Engineer: The target is a short-chain dehydrogenase from a Verrucomicrobiota bacterium, possibly just one domain of it: MKIEGCSALITGASAGIGREFARQLATRARTLVLVARREQRLNELRDELRNRNAHLSVHARVVDLCDKSQIDELVRWLEENKINIDFLINNAGPHC

The starting binder is a nanobody, numbered sequentially along its chain: QVQLQESGGGLVQAGGSLRLSCVASGRTFSDHMIVWFRQAPGKERKFVAAILGDITIYAESVKGRFTISRDNAKNTVHLQMNSLKPEDTAVYYCHSNNTRSWAGYWGKGTQVTVSS

This is the structural model for those sequences.
Amino acid sequence: MKIEGCSALITGASAGIGREFARQLATRARTLVLVARREQRLNELRDELRNRNAHLSVHARVVDLCDKSQIDELVRWLEENKINIDFLINNAGPHC
Amino acid sequence: QVQLQESGGGLVQAGGSLRLSCVASGRTFSDHMIVWFRQAPGKERKFVAAILGDITIYAESVKGRFTISRDNAKNTVHLQMNSLKPEDTAVYYCHSNNTRSWAGYWGKGTQVTVSS
Repeated sequence: MKIEGCSALITGASAGIGREFARQLATRARTLVLVARREQRLNELRDELRNRNAHLSVHARVVDLCDKSQIDELVRWLEENKINIDFLINNAGPHC
Repeated sequence: QVQLQESGGGLVQAGGSLRLSCVASGRTFSDHMIVWFRQAPGKERKFVAAILGDITIYAESVKGRFTISRDNAKNTVHLQMNSLKPEDTAVYYCHSNNTRSWAGYWGKGTQVTVSS
């Protein structure tokens, strides 16, 4: 497993352990895709991480992971943007 | 797939220590995220500690008392629990998340009881 220069997708990223993973990966990853339901908190985290590392490609995606069509849209967005995820850090759990 | 088994729980006096282990069988889990959760009677399952690669994260209530570590050669993750309090009494579960899929795996849990 190689964390340096990785592309990671983090669910539950706006709070809790997802947010802490995002903060710890921000200076080591090349790309972070932050996924959560709460837009304002997610955008605040994205901006924080951009300020910490100007070379980080960080994306905020507001997704309800209990909604399959929104998951499908997220997958399509990743494909359209040619983002190949090395690590899926799934912290949202089964809370629907 | 991955099967997880927790061990090392038991009864201990307040101030004491326990070392929990989570052992994976089947595939190696060196690239998995391993998370310890705990669930006290009548309460929701709560996050305790997580490890992915060299990244460790702790719940505030256990910082400085608990240490998570990984032995990839034995497919084992440990939770060293020091300075135990009655509030730490719970069933402790390990959870493995394959970072290449959405799939997650749970252990059956191990009981930790801290007497005052």

Analyst: All structures and binding effects here are predicted by computation rather than measured in a laboratory.

Engineer: What happens with L to V at position 52 and I to F at position 57, both in the binder's CDR2?

Analyst: Predicted affinity is far lower. Originally, L52 rests on the target's M1, F21 and I89, and I57 on its E20 and F21. The variant has no reliable pose, so the shorter valine, the bulkier ring or both could be responsible.

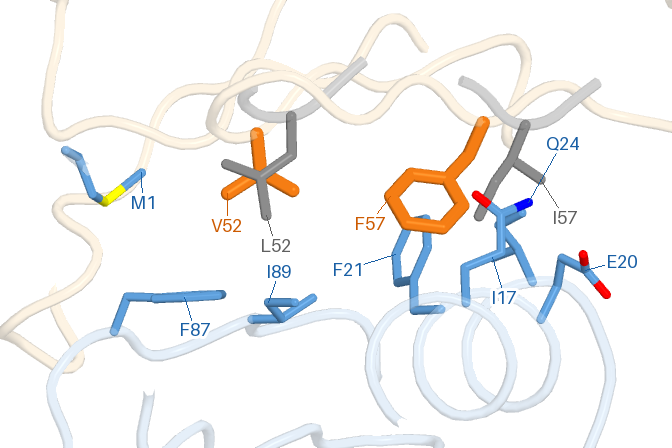
L to V at position 52 and I to F at position 57 near target F21 and I89, with old side chains gray, new ones orange and target residues blue. The close-ups each come from a single predicted structure, whose polar contacts are dashed; some don't hold up in repeat predictions, and the text doesn't count them.

Engineer: Back on the starting design, what about I to E at position 57 with S to W at position 101, in CDR3?

Analyst: The pair is predicted to weaken binding. E57 gains a hydrogen bond to target Q24 but brings negative charge close to target E20. W101 reaches target V75, L88 and N90, while binder T99 loses its backbone bond to L88. Repulsion and that lost bond may outweigh the gains.

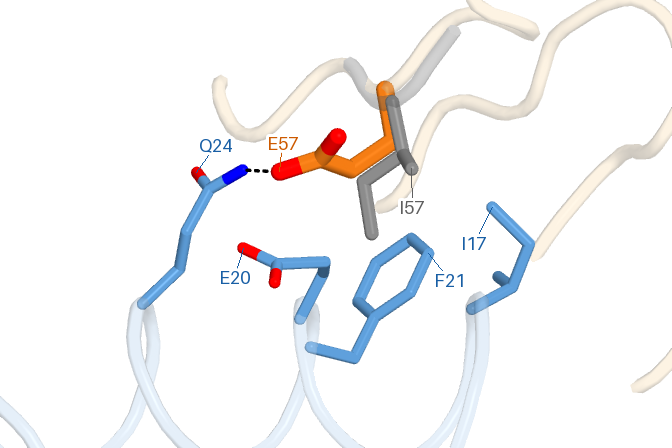
I to E at position 57, beside target E20, F21 and Q24.

Engineer: And I to R at position 57, with M to L at position 33 in CDR1?

Analyst: The modelled interface deteriorates sharply. Arginine might seem a match for target E20, but no dependable pose emerges. M33 and I57 both lie against target F21 in the starting design, so the swaps may disturb a shared hydrophobic patch.

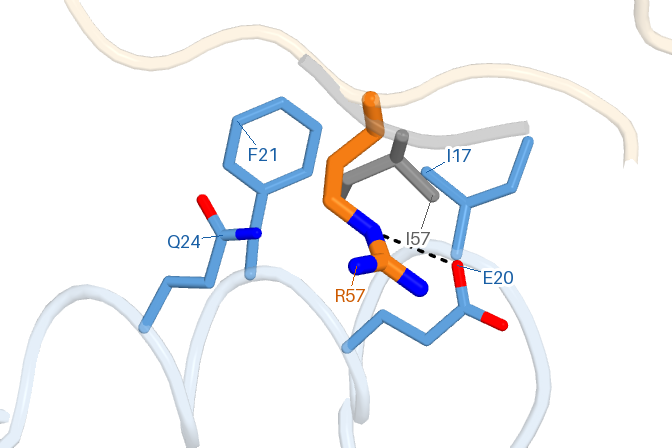
I to R at position 57, near target E20 and F21.

Engineer: How does I to E at position 55 fare with N to L at position 98?

Analyst: Predicted affinity drops steeply, and the variant cannot be placed with confidence. N98 only grazes the target, whereas I55 nestles among target I3, F21, Q24 and L25. A charge in that largely nonpolar pocket is the likelier cause.

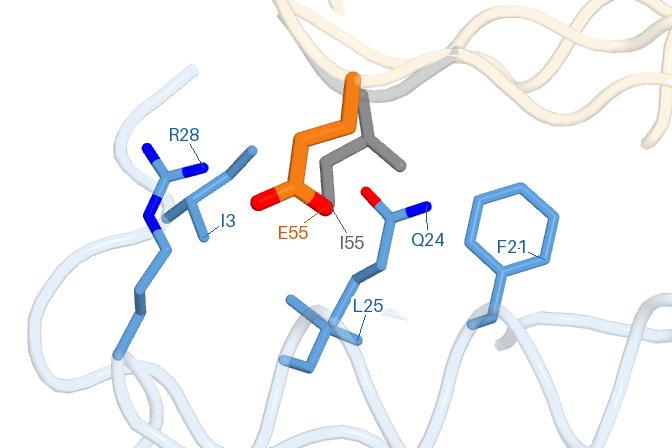
I to E at position 55, laid onto the earlier design's pose near target I3, F21, Q24 and L25.

Engineer: What about L to I at position 52 and N to K at position 97?

Analyst: Predicted affinity is about the same. I52 keeps leucine's contacts and adds target F87. K97 preserves asparagine's hydrogen bond to the backbone of target N90, while binder A50 loses touch with target F21. The starting design remains the running best.

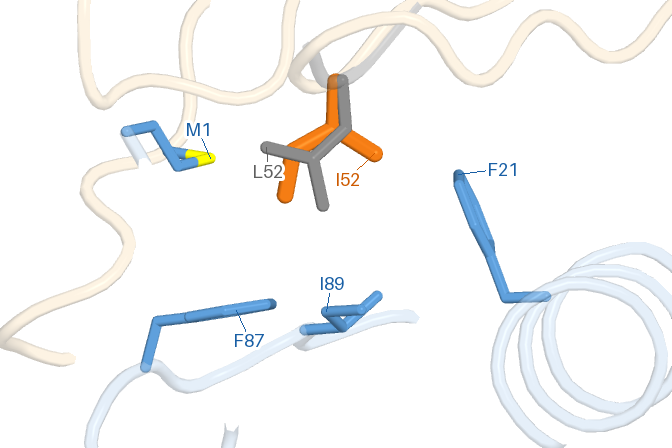
L to I at position 52, among target M1, F21, F87 and I89.

Engineer: Take T to D at position 99 and R to K at position 100.

Analyst: The modelled interface deteriorates. T99 lies against target F87 and bonds backbone to backbone with target L88, as neighboring strands do. Neither new residue holds a steady contact. Since R100 only brushes target D86, losing the threonine's attachment probably matters more.

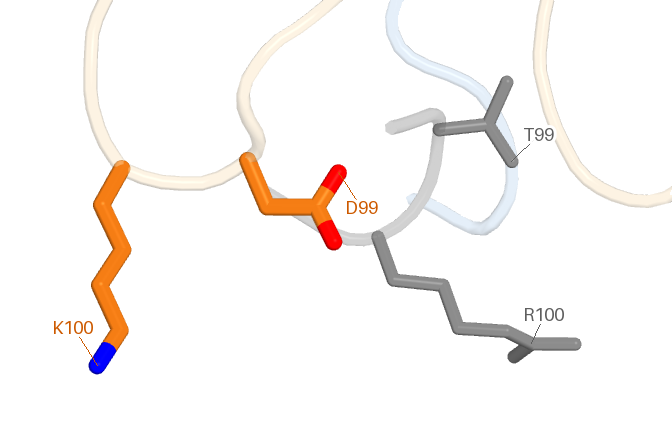
T to D at position 99 and R to K at position 100, with the old binder laid onto the new pose.

Engineer: What do M to R at position 33 and N to Q at position 97 do?

Analyst: They are predicted to strengthen binding. R33 keeps methionine's contacts with target F21 and I89 and adds hydrogen bonds to target N91 and the N90 backbone. Its long stem can apparently do the packing while its tip reaches polar partners. Q97 retains the bond to N90 and now also rests against that residue. Both swaps enter the running best.

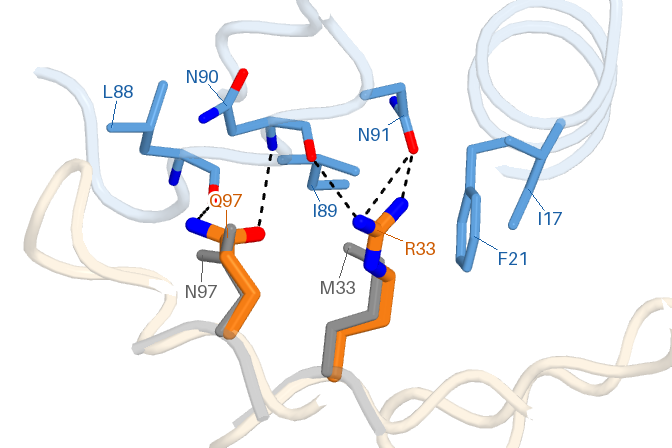
M to R at position 33 and N to Q at position 97, near target F21, I89, N90 and N91.

Engineer: From there, what about T to H at position 56 and T to D at position 99?

Analyst: Predicted affinity is lower. H56 loses threonine's backbone hydrogen bond to target Q24, and D99 only skims target D86, F87 and L88. Both variants with D99 lose the bond to L88, perhaps because aspartate suits strands poorly and sits near the acidic D86.

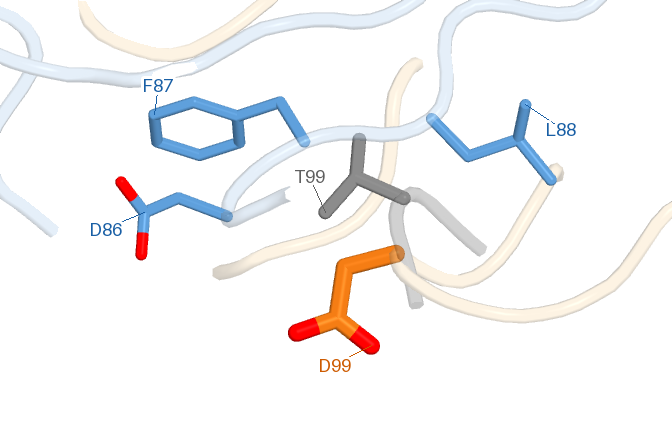
T to D at position 99, beside target D86, F87 and L88.

Engineer: And I to S at position 57 with Q to L at position 97?

Analyst: The modelled interface deteriorates severely, leaving no trustworthy pose. Serine offers much less surface than isoleucine to cover target F21, and leucine's side chain cannot hydrogen-bond to target N90. Either loss could contribute.

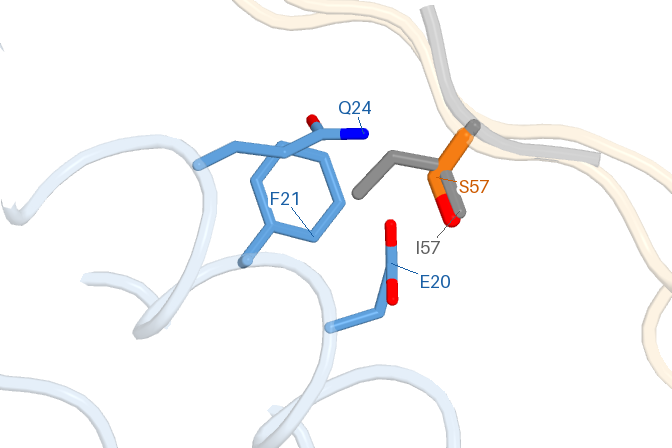
I to S at position 57, near target E20, F21 and Q24.

Engineer: How about D to I at position 31 and W to F at position 102?

Analyst: This variant is predicted to weaken binding. Position 31 hardly meets target M1 either way. W102 spans target T11, L65, L88 and N90, but phenylalanine reaches only L88 and N90, suggesting that the smaller ring covers too little.

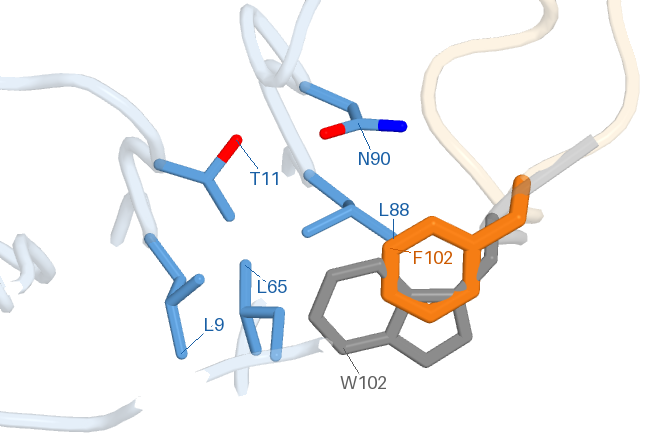
W to F at position 102, near target T11, L65, L88 and N90.

Engineer: What comes of G to L at position 53 and N to D at position 98?

Analyst: The modelled interface improves. Glycine scarcely reaches target M1, whereas L53 settles against target K2, I3 and F87. Position 98 stays marginal, so the added nonpolar packing is the likelier explanation, though the swaps are not separated. Both join the running best, even though binder V35 and L52 each lose a contact.

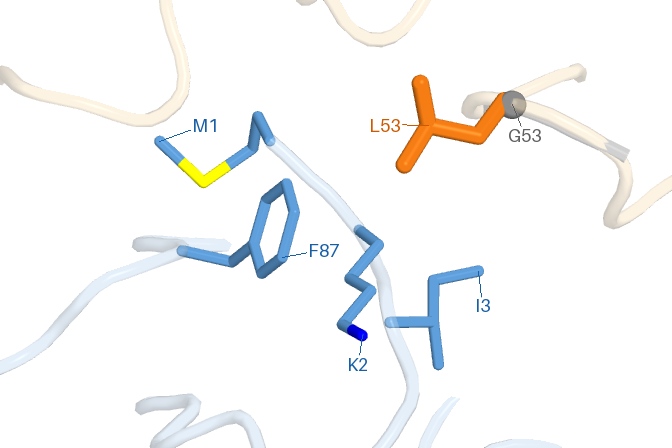
G to L at position 53, beside target K2, I3 and F87.

Engineer: On that design, what about T to L at position 99 and W to K at position 102?

Analyst: Predicted affinity is much lower. L99 still touches target F87 but loses the backbone bond to L88. K102 gives up tryptophan's packing and merely grazes target N90. Two CDR3 anchors appear to loosen together.

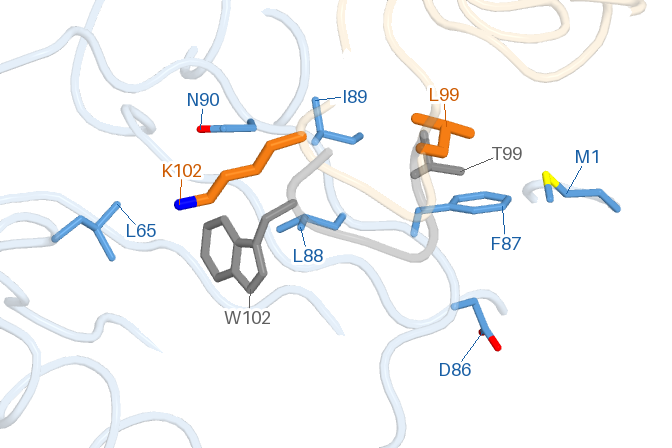
T to L at position 99 and W to K at position 102, near target F87, L88 and N90.

Engineer: And D to S at position 54 with I to E at position 55?

Analyst: The swaps are predicted to weaken binding greatly. The salt bridge to target R28 passes from D54 to E55, but glutamate abandons target F21, Q24 and L25, keeping only I3. A relocated bridge apparently cannot replace isoleucine's packing.

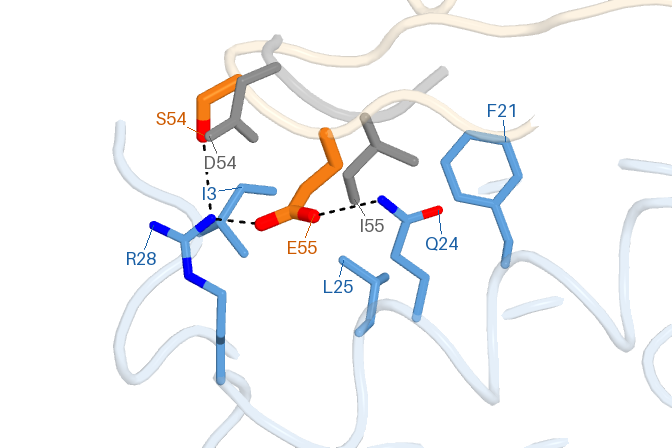
D to S at position 54 and I to E at position 55, near target I3, F21 and R28.

Engineer: What about L to I at position 52 with T to A at position 99?

Analyst: Predicted affinity falls a long way, and the contacts do not explain it. I52 adds target F87, while A99 keeps both its F87 contact and the backbone bond to L88. Since I52 appears earlier in a neutral variant, suspicion leans toward alanine, which favors strands less than threonine does.

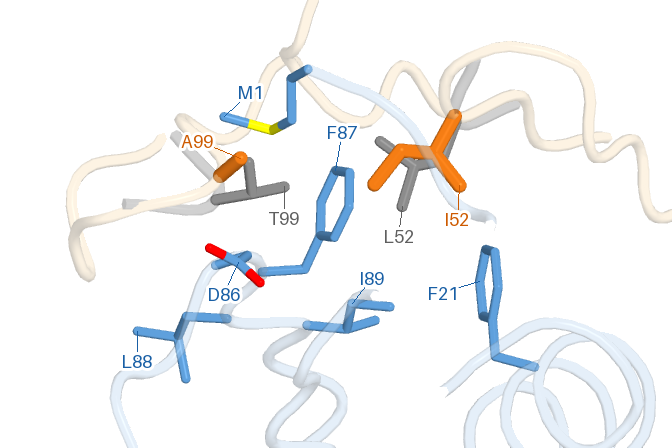
L to I at position 52 and T to A at position 99, near target F21, F87, L88 and I89.

Engineer: How do D to P at position 54 and S to A at position 101 fare?

Analyst: The modelled interface deteriorates markedly. P54 trades the salt bridge with target R28 for contact with I3, and neighboring binder L53 loses target I3 and F87. Proline may reshape CDR2, while position 101 remains peripheral.

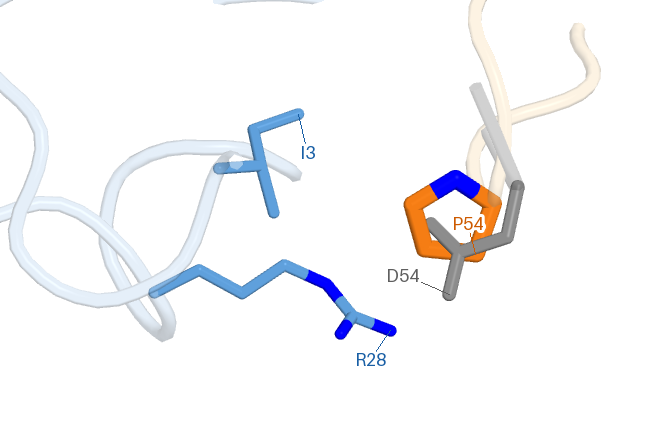
D to P at position 54, near target I3 and R28.

Engineer: Suppose we reverse two swaps, with R to M at position 33 and Q to N at position 97?

Analyst: Predicted affinity is lower. M33 still covers target F21 and I89 but makes no hydrogen bonds to N90 or N91. The shorter N97 loses glutamine's bonds to the target's L88 and N90 backbone. This supports the pair without showing which matters more.

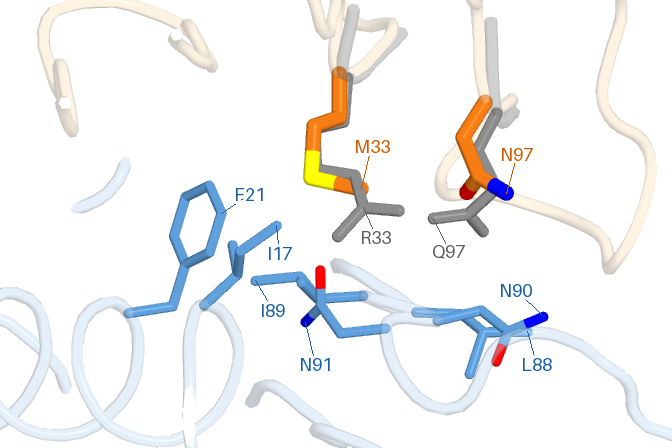
R to M at position 33 and Q to N at position 97, near target L88, N90 and N91.

Engineer: What about L to F at position 52 and S to K at position 101?

Analyst: Predicted affinity is essentially unchanged. F52 keeps target F21 and I89 and gains F87, but binder L53 loses F87, so the packing seems merely redistributed. K101, like serine, hardly engages target L88. Neither swap is kept.

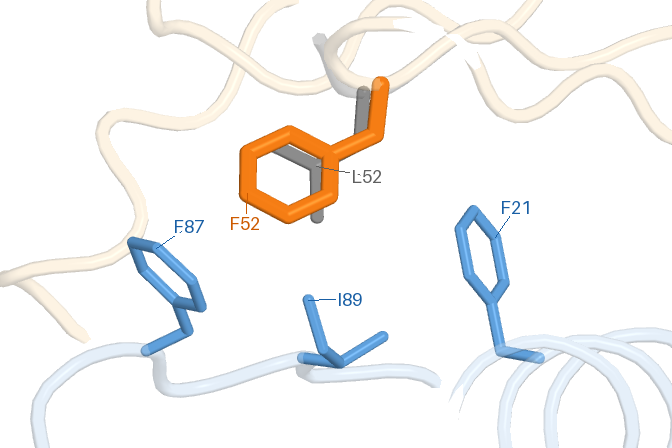
L to F at position 52, among target F21, F87 and I89.

Engineer: And T to Q at position 56 with W to Y at position 102?

Analyst: These are predicted to weaken binding. Q56 loses the backbone bond to target Q24. Y102 keeps target L88 but not T11 or N90, which fits the idea that a single ring is too small here.

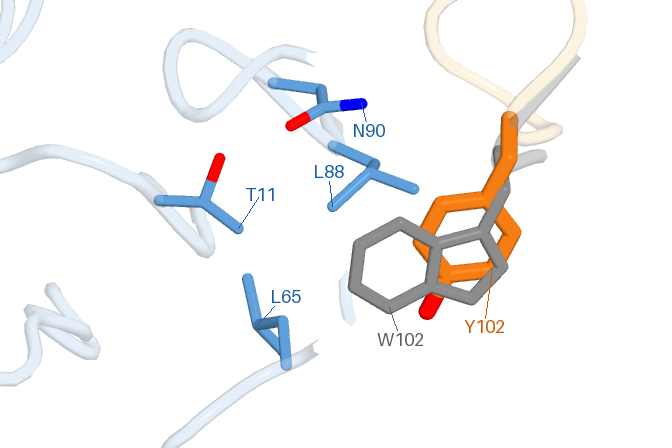
W to Y at position 102, near target T11, L88 and N90.

Engineer: What happens with L to D at position 53 and T to I at position 99?

Analyst: The modelled interface deteriorates. D53 gains target M1 and a salt bridge with R28 but gives up K2 and F87. I99 preserves threonine's contacts and adds M1, so losing leucine's packing is the more plausible cause.

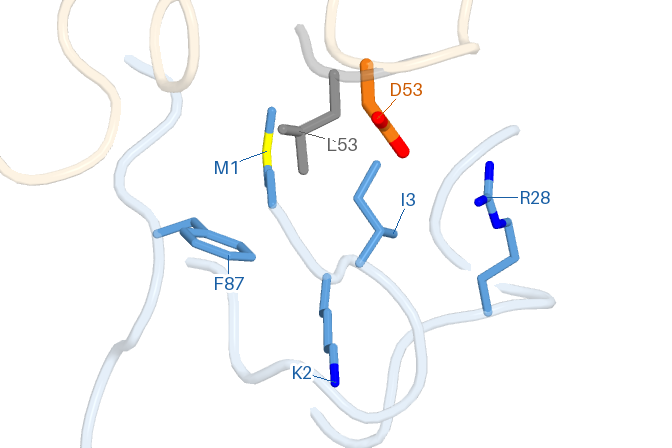
L to D at position 53, near target K2, I3, R28 and F87.

Engineer: Which design comes out best overall?

Analyst: The one that adds R33, L53, Q97 and D98 to the starting binder. Its predicted affinity is far higher than the start's, and its modelled interface is moderately confident: QVQLQESGGGLVQAGGSLRLSCVASGRTFSDHRIVWFRQAPGKERKFVAAILLDITIYAESVKGRFTISRDNAKNTVHLQMNSLKPEDTAVYYCHSQDTRSWAGYWGKGTQVTVSS

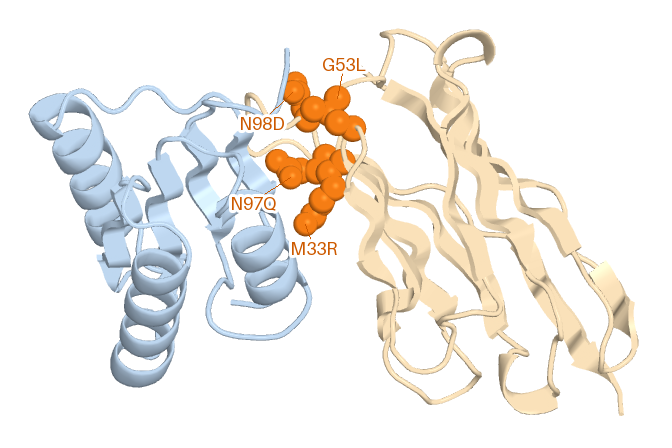
The whole final complex, with the target pale blue, the binder pale orange and side chains that differ from the start as orange spheres.

Engineer: So what does this target want from a binder?

Analyst: The predictions favor nonpolar CDR2 side chains over the target's I3, F21, F87 and I89: leucine at 53, isoleucine at 55 and 57, and leucine at 52, where isoleucine or phenylalanine can be tolerated. Beside them, binder D54 pairs with target R28, and T56 bonds to target Q24.

Along the target's stretch from L88 to N91, they favor long hydrogen-bonding side chains, R33 and Q97, together with T99 for backbone pairing and W102 for broad coverage.

They argue against charges at 53, 55 or 57, proline at 54, aspartate at 99 and smaller side chains at 102. Because the swaps come in pairs, each single preference is an inference, but variants that trade nonpolar packing for a salt bridge are predicted to bind more weakly.